# Fitting a nanobody to an archaeal homing endonuclease

The target, an archaeal LAGLIDADG homing endonuclease domain-containing protein: MEGTILKSLTEIRFGVKSELFANDIHRLLKTLGIISTLTFAPRIKQKSGQHRVHIYRKENFIKFKEIGFSIPFLEERFEQLMKKYKIAENSGGSPR

The starting binder, a 122-residue nanobody: QVQLQESGGGLVQAGGSLRLSCAASGNISNILLMGWYRQAPGKERELVAGIFGNDITFYADSVKGRFTISRDNAKNTVYLQMNSLKPEDTAVYYCAVLKLNEGSYGELDPYWGQGTQVTVSS

Co-folded model of the target and the binder:
Amino acid sequence: MEGTILKSLTEIRFGVKSELFANDIHRLLKTLGIISTLTFAPRIKQKSGQHRVHIYRKENFIKFKEIGFSIPFLEERFEQLMKKYKIAENSGGSPR
Amino acid sequence: QVQLQESGGGLVQAGGSLRLSCAASGNISNILLMGWYRQAPGKERELVAGIFGNDITFYADSVKGRFTISRDNAKNTVYLQMNSLKPEDTAVYYCAVLKLNEGSYGELDPYWGQGTQVTVSS
């Protein structure tokens, strides 16, 4: 498992314990103009699965960074994610 | 872990005001959001208001224009100013902190205060 930012640098992803709470996070992100997708992932190690909130695409990564709080244990991978998409952002790249 | 200290609930007449406070202490790293949920008897807990690290705020439609969430310079205390209170605002109000925990699964966990009763009499 790769935690909140996948090694492929294609998404920001959160695990969420309950479905009701995942729906709240999805709605809160929408309020910030951040589009997210909800999925459910079974866990081999635990009897219950994990709800997941997925954030894709450069435009959403930009808005997520602007929330303005630190994620110290993910900082290296988050900077790699921002670097991967920065050239497309500066050149007016596709938001999709 | 994070600890939440709530205050400010009570009994108030309809049309009145209350100010709730929530101070977070302990491990306060990686907090995505601080805010308030409420739960009235026989109803589900609902998100009332939240504030993000960039001070962008969220409000439930039922409280927009009447409630204001704010954060002080300490960054670890949020306030909910509740004006023009109605009997339907009667509920237990819970401070909530959404915190991103390290680990293989990258879970975003809620941490809850003990709750403070708000009662609005007609």

The site spans target helices bearing Phe21, Asp24, Leu28, Leu32 and Ile67, a strand bearing Phe14 and Gly15, and the stretch from Gly68 to Phe73. The nanobody meets it with its three binding loops, CDR1 to CDR3, and some framework. Numbering is sequential along each chain and follows no antibody scheme.

Structures and binding changes alike reflect a model's prediction for each variant, not measurements. Each round makes swaps in the baseline, the best binder so far.

## The helical face and the strand edge

Round 1. Is predicted binding diminished in the p.Phe58Leu, p.Leu98Ile, p.Gly106Arg variant?

Result: Yes, diminished. Binder Leu58 and Ile98 keep their predecessors' partners. However, binder Gly106 has a backbone hydrogen bond with target Gly15, which Arg106 gives up as it lies against target Phe73. That loss may contribute, though the swaps are not tested separately.

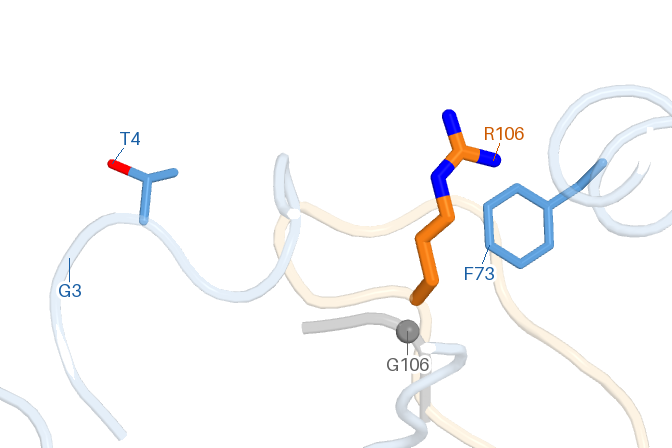
The p.Gly106Arg swap near target Gly3, Thr4 and Phe73, with the old side chain gray, the new one orange and target residues blue. Here and below, any dashes link polar atoms that lie close in one sampled model; the discussion ignores those that don't recur across predictions.

Round 2. Is the p.Phe52Leu, p.Phe58Leu, p.Asn101Asp variant expected to bind less or more avidly than the baseline?

Result: Less avidly. In the baseline, binder Phe52 rests on target Leu32 and Ile67, and binder Phe58 on target Leu28 and Thr31. Smaller leucines may cover this largely nonpolar patch less fully, but the variant cannot be placed reliably enough to tell.

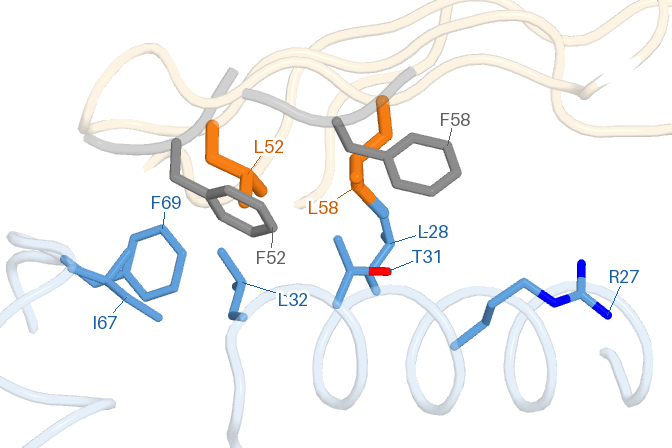
The p.Phe52Leu and p.Phe58Leu swaps with target Leu28, Thr31, Leu32 and Ile67.

Round 3. Are p.Asn30Ser, p.Phe52Gly and p.Phe58Trp together a predicted binding upgrade?

Result: No, a downgrade. Binder Ser30 still meets target Phe73, and Trp58 covers target Leu28 and Leu32. Gly52, lacking a side chain, only grazes target Ile67, and binder Ile56 loses target Leu32. The larger ring at 58 apparently cannot make up for these losses.

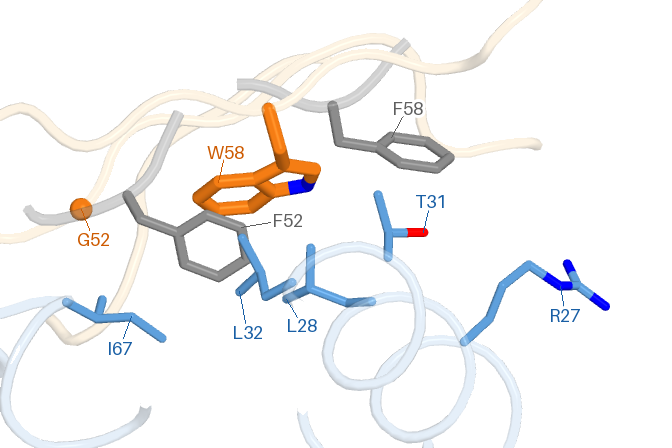
The p.Phe58Trp and p.Phe52Gly swaps with target Leu28, Thr31, Leu32 and Ile67.

Round 4. Is the p.Leu32Tyr, p.Gly106Thr, p.Leu108Ile variant predicted to improve on the baseline?

Result: No, it is roughly equal, and the starting design stays. In a shifted pose, binder Tyr32 adds a hydrogen bond to the backbone of target Gly68, and position 106 trades its bond with target Gly15 for one with Gln50. Binder Ile108 keeps its backbone bond to target Gly15 but loses target Ile25. Gains and losses seem to cancel.

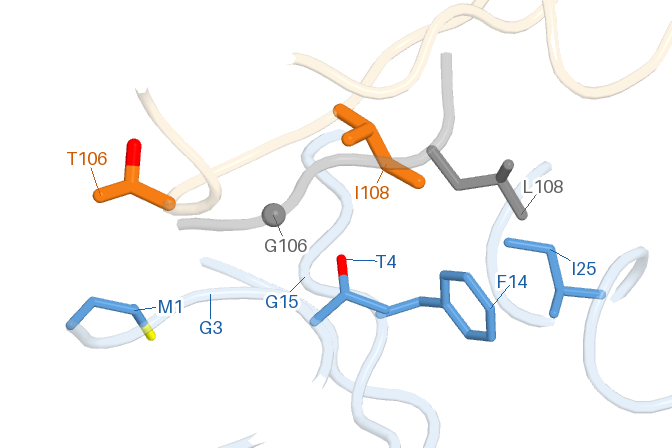
The p.Leu108Ile and p.Gly106Thr swaps with target Thr4, Phe14, Gly15 and Ile25.

## CDR2, CDR3 and the surface around target Phe69

Round 5. What is the predicted binding consequence of p.Ile31Leu, p.Asn54Ile and p.Phe58Tyr?

Result: Enhanced binding, and all three swaps enter the baseline. Binder Asn54 hydrogen-bonds to the backbone of target Glu66 and Ile67, whereas Ile54 nestles against target Gly68 and Phe69. Binder Tyr58 retains target Leu28, and Leu31 has no lasting contact. Pairing a nonpolar side chain with the target's Phe69 ring plausibly helps, though no swap is isolated.

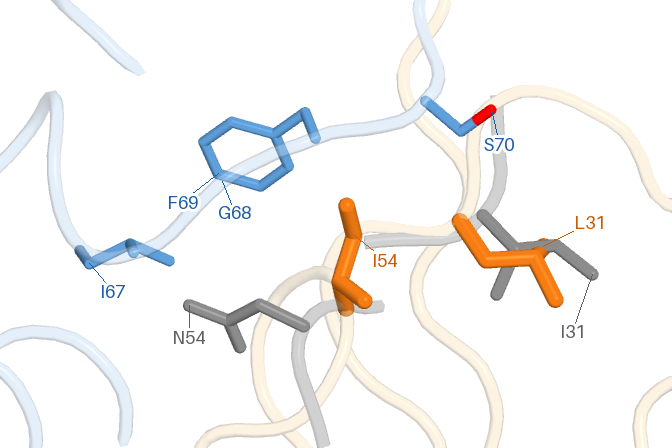
The p.Asn54Ile and p.Ile31Leu swaps with target Ile67 to Ser70, the old binder laid onto the new pose.

Round 6. Is computed binding diminished in the p.Asn30Tyr, p.Phe52Arg, p.Ala96Lys variant?

Result: Yes, greatly. The baseline's Phe52 sits among target Leu28, Leu29, Leu32 and Ile67, whose side chains offer a charged arginine no partner. That mismatch is only a suspect, since the variant has no dependable pose and two other swaps.

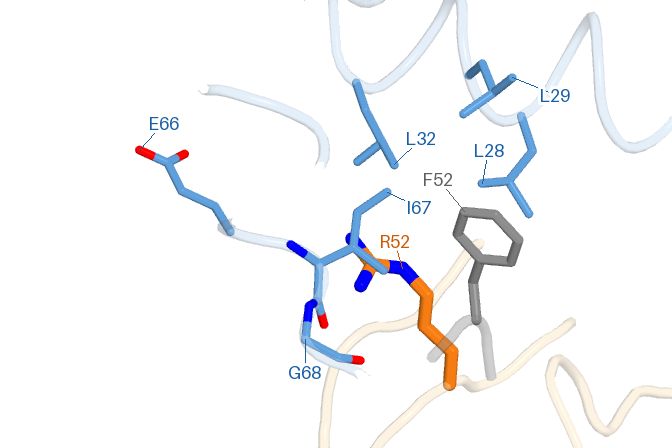
The p.Phe52Arg swap with target Leu28, Leu29, Leu32 and Ile67, the variant laid onto the earlier design's pose.

Round 7. Is the p.Ser104Met, p.Gly106Gln, p.Glu107Asp variant modelled to bind less or more avidly than the baseline?

Result: Less avidly. Binder Met104 keeps contact with target Met1, and Asp107 forms a hydrogen bond to target Gln50. Gln106 behaves like the earlier arginine, leaving target Gly15 for Phe73, and binder Leu100 again loses target Thr4. Long side chains at 106 may disturb how CDR3 sits.

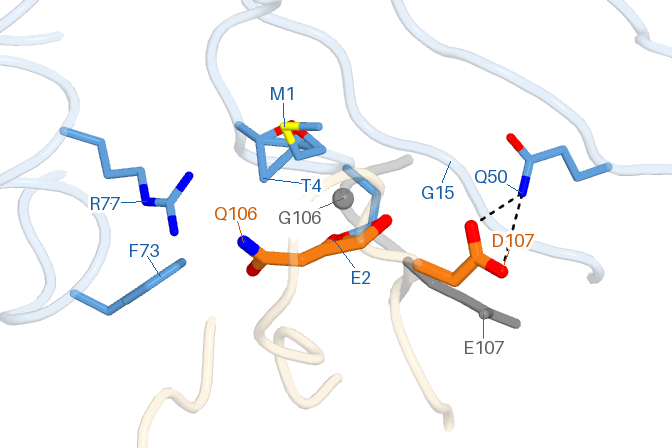
The p.Gly106Gln and p.Glu107Asp swaps with target Gly15, Gln50 and Phe73.

Round 8. Are p.Phe52Met, p.Gly53Pro and p.Leu100Gln a predicted upgrade for binding?

Result: No, a large downgrade. Binder Leu100 fits among target Thr4, Phe14, Ile71, Phe73 and Leu74, while polar Gln100 makes only glancing contacts. Met52 loses target Leu29 and Leu32, and binder Ile54, beside the new proline, loses target Gly68 and Phe69. The cost probably comes from several weakened nonpolar patches.

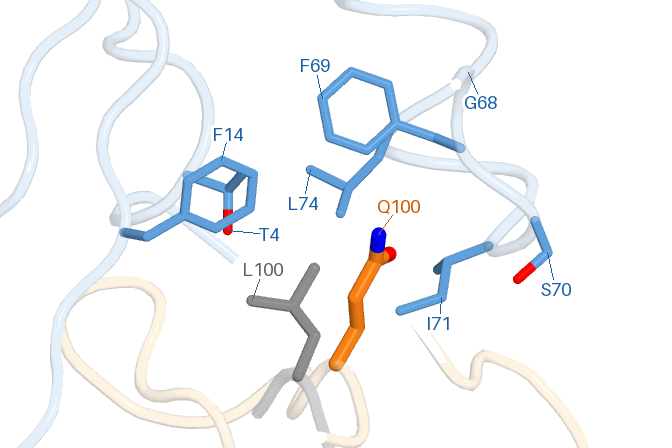
The p.Leu100Gln swap with target Thr4, Phe14, Phe69, Ile71 and Leu74.

Round 9. Is the p.Phe52Tyr, p.Leu98Tyr, p.Leu100Val variant predicted to be an improvement?

Result: No, a long step backward. No trustworthy pose emerges, so the old contacts are the only guide. Binder Tyr52 may bury a hydroxyl among the target's leucines, Tyr98 may crowd target Phe21 and Ile25, and Val100 may be too short to fill leucine's place.

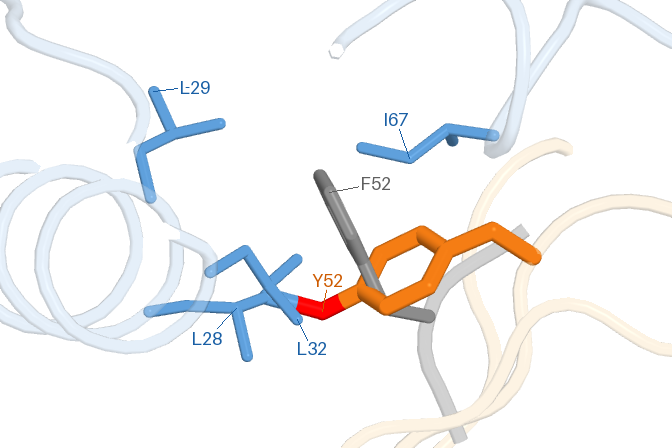
The p.Phe52Tyr swap with target Leu28, Leu29, Leu32 and Ile67.

Round 10. What do p.Ile54Asn, p.Tyr58Gly and p.Gly103Glu do to predicted binding?

Result: They reduce it. Binder Asn54 recovers its backbone bond with target Ile67 but gives up target Gly68 and Phe69. Gly58 hardly reaches target Leu28, and binder Glu103 finds no stable partner. This fits a preference for isoleucine at 54, though removing the ring at 58 could matter as much.

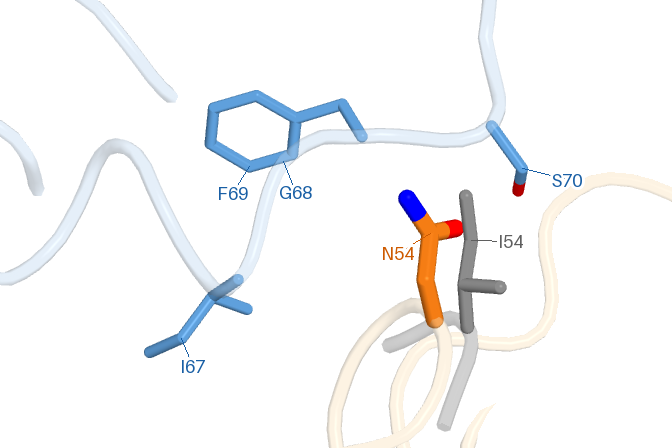
The p.Ile54Asn swap with target Ile67, Gly68, Phe69 and Ser70.

## CDR3 along target Gly15

Round 11. Is modelled binding diminished in the p.Ile54Lys, p.Gly106Ser, p.Leu108Lys variant?

Result: Yes, sharply. The pose moves, neither lysine holds a contact, and binder positions 106 and 108 both lose their backbone bonds to target Gly15. Charged side chains seem ill suited to the places Ile54 and Leu108 occupy in the baseline, beside target Phe69 and Phe14 respectively.

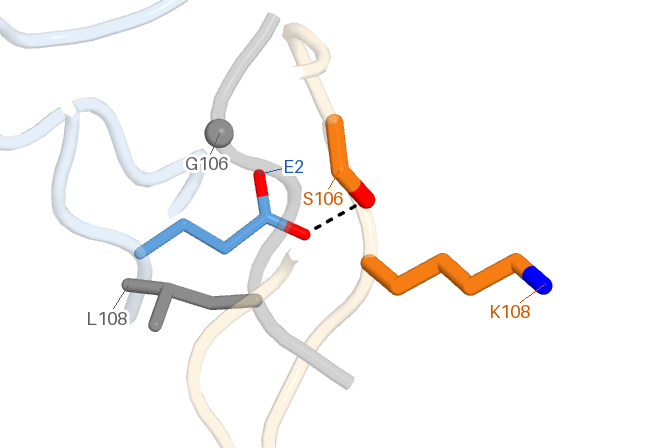
The p.Gly106Ser and p.Leu108Lys swaps with target Glu2, the old binder laid onto the new pose.

Round 12. Is the p.Ser29Lys, p.Ile56Gly, p.Leu108Thr variant expected to bind less or more avidly than the baseline?

Result: More avidly, and all three swaps carry forward. Binder Thr108 gives up leucine's packing against target Phe14 and Val16, but keeps the backbone bond with target Gly15 and adds a side-chain bond to that backbone. Gly56 largely releases target Leu32 and Ile67, while binder Asp55 gains a backbone bond with target Ile67 and binder Phe52 reaches target Phe14 and Phe64. Position 29 has no steady contact before or after. The new hydrogen bonding, a resettled CDR2 or both could explain the gain.

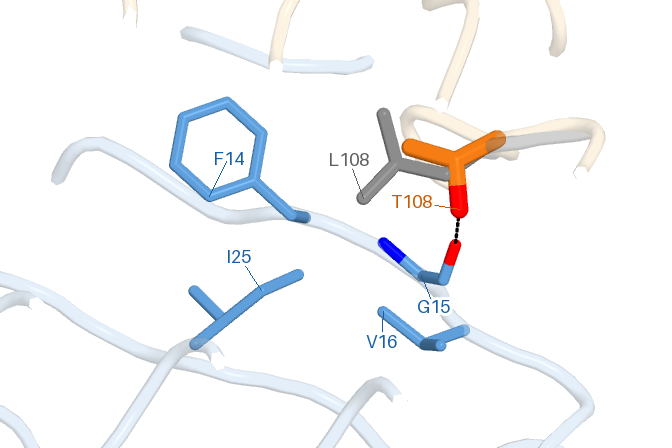
The p.Leu108Thr swap with target Phe14, Gly15, Val16 and Ile25.

## CDR1 and CDR3 around target Ile71 and Phe73

Round 13. Is p.Leu31Ile alone a predicted binding upgrade?

Result: Yes, an upgrade, and it joins the baseline. Either side chain merely brushes target Ile71, and binder Leu100 loses target Leu74, so the contacts do not explain the gain. The swap restores the starting residue, suggesting that round 5 owes its success to its other swaps.

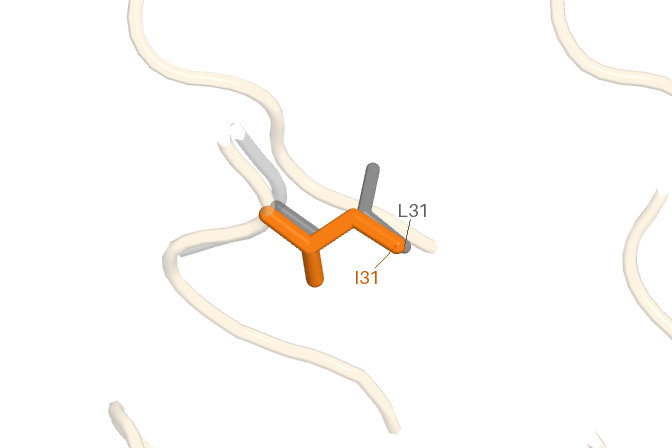
The p.Leu31Ile swap, with no target residue close enough to draw.

Round 14. Is the p.Asn30Gly variant predicted to improve on the baseline?

Result: No, it is a large step backward. Binder Asn30 lies against target Ile71 and Phe73, whereas Gly30 only skims target Pro72. Binder Leu100 also loses target Phe73. This lone swap suggests that a side chain at 30 both covers the patch and supports CDR3's contact with it.

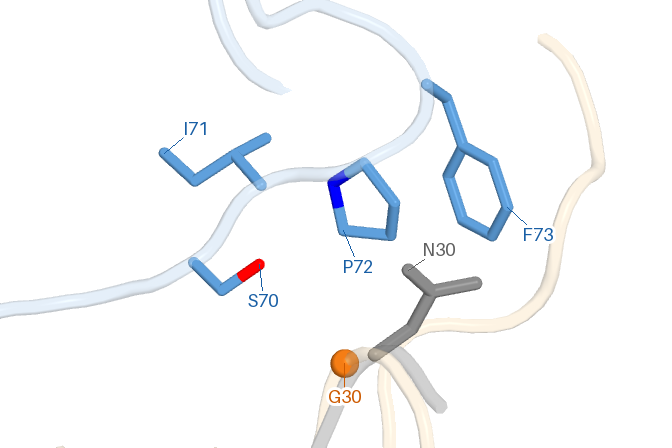
The p.Asn30Gly swap with target Ser70, Ile71, Pro72 and Phe73.

Round 15. What is the computed binding consequence of p.Tyr58Arg, p.Leu100His and p.Thr108Lys?

Result: Greatly reduced binding. The variant's placement is too uncertain to read contacts from. Binder Arg58 and His100 would bring polar groups to mostly nonpolar surfaces, and Lys108 lacks the short hydroxyl-bearing side chain that bonds to target Gly15. Any of these may contribute.

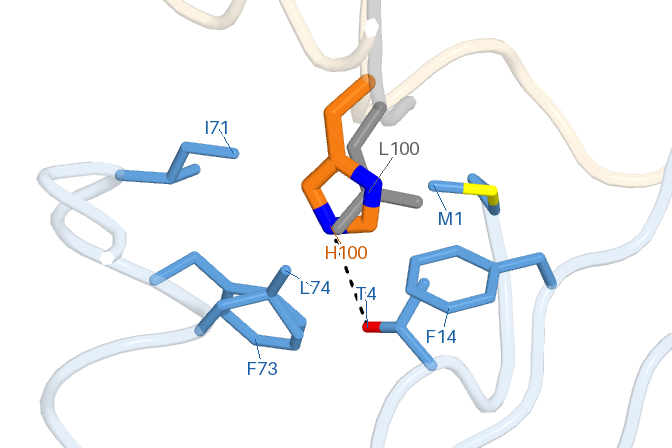
The p.Leu100His swap with target Thr4, Phe14, Ile71 and Phe73.

Round 16. Is predicted binding diminished in the p.Ile31Tyr, p.Leu100Lys, p.Glu102Lys variant?

Result: Yes, severely. In a shifted pose, binder Lys100 keeps target Ile71 and Phe73 but loses Thr4 and Phe14. Binder Lys102 loses glutamate's contact with target Phe73, Asn30 loses its packing, and Tyr31 stays peripheral. A charge at 100 plausibly unsettles the whole patch, though the other swaps may share the blame.

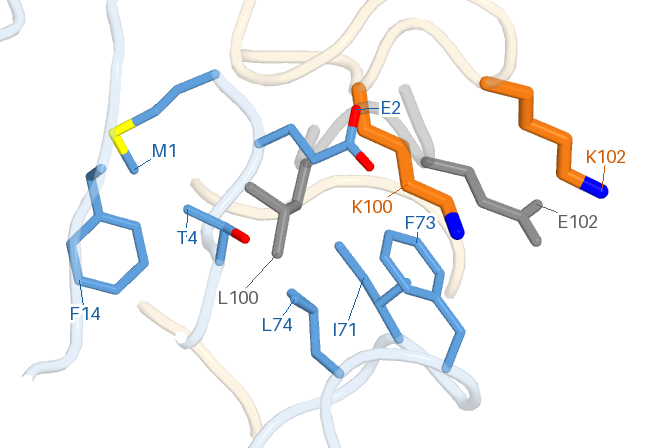
The p.Leu100Lys and p.Glu102Lys swaps with target Thr4, Phe14, Ile71 and Phe73.

## The whole interface

The best design is the one from round 13: QVQLQESGGGLVQAGGSLRLSCAASGNIKNILLMGWYRQAPGKERELVAGIFGIDGTYYADSVKGRFTISRDNAKNTVYLQMNSLKPEDTAVYYCAVLKLNEGSYGETDPYWGQGTQVTVSS

It carries p.Ser29Lys, p.Asn54Ile, p.Ile56Gly, p.Phe58Tyr and p.Leu108Thr. Its interface is confidently modelled, and its predicted binding is far better than the starting design's.

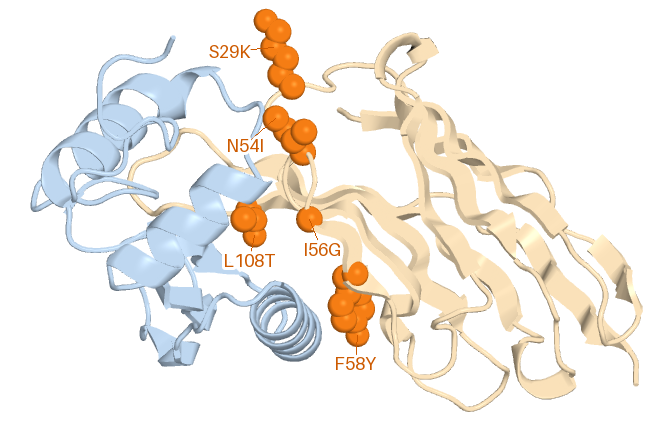
The final complex, with the target pale blue, the binder pale orange and side chains that differ from the start as orange spheres.

The predictions favor a binder that covers the target's nonpolar patches: Phe52 among target Phe14, Leu28, Leu29, Leu32 and Phe64; Leu100 against target Phe14, Ile71 and Phe73; Ile54 on target Phe69; Tyr58 on target Leu28; and Leu98 on target Phe21. They also favor hydrogen bonds to the target's backbone, from binder Gly106 and Thr108 to Gly15, and from a CDR2 carrying Gly56 to target Ile67 and Gly68.

Only two preferences rest on lone swaps, asparagine over glycine at binder position 30 and isoleucine over leucine at 31; the rest are inferred from combinations. On that evidence, the predictions favor keeping binder Phe52 and Leu100, and avoiding glycine at 30, long side chains at 106, and positive charge at 52, 54, 58, 100 or 108.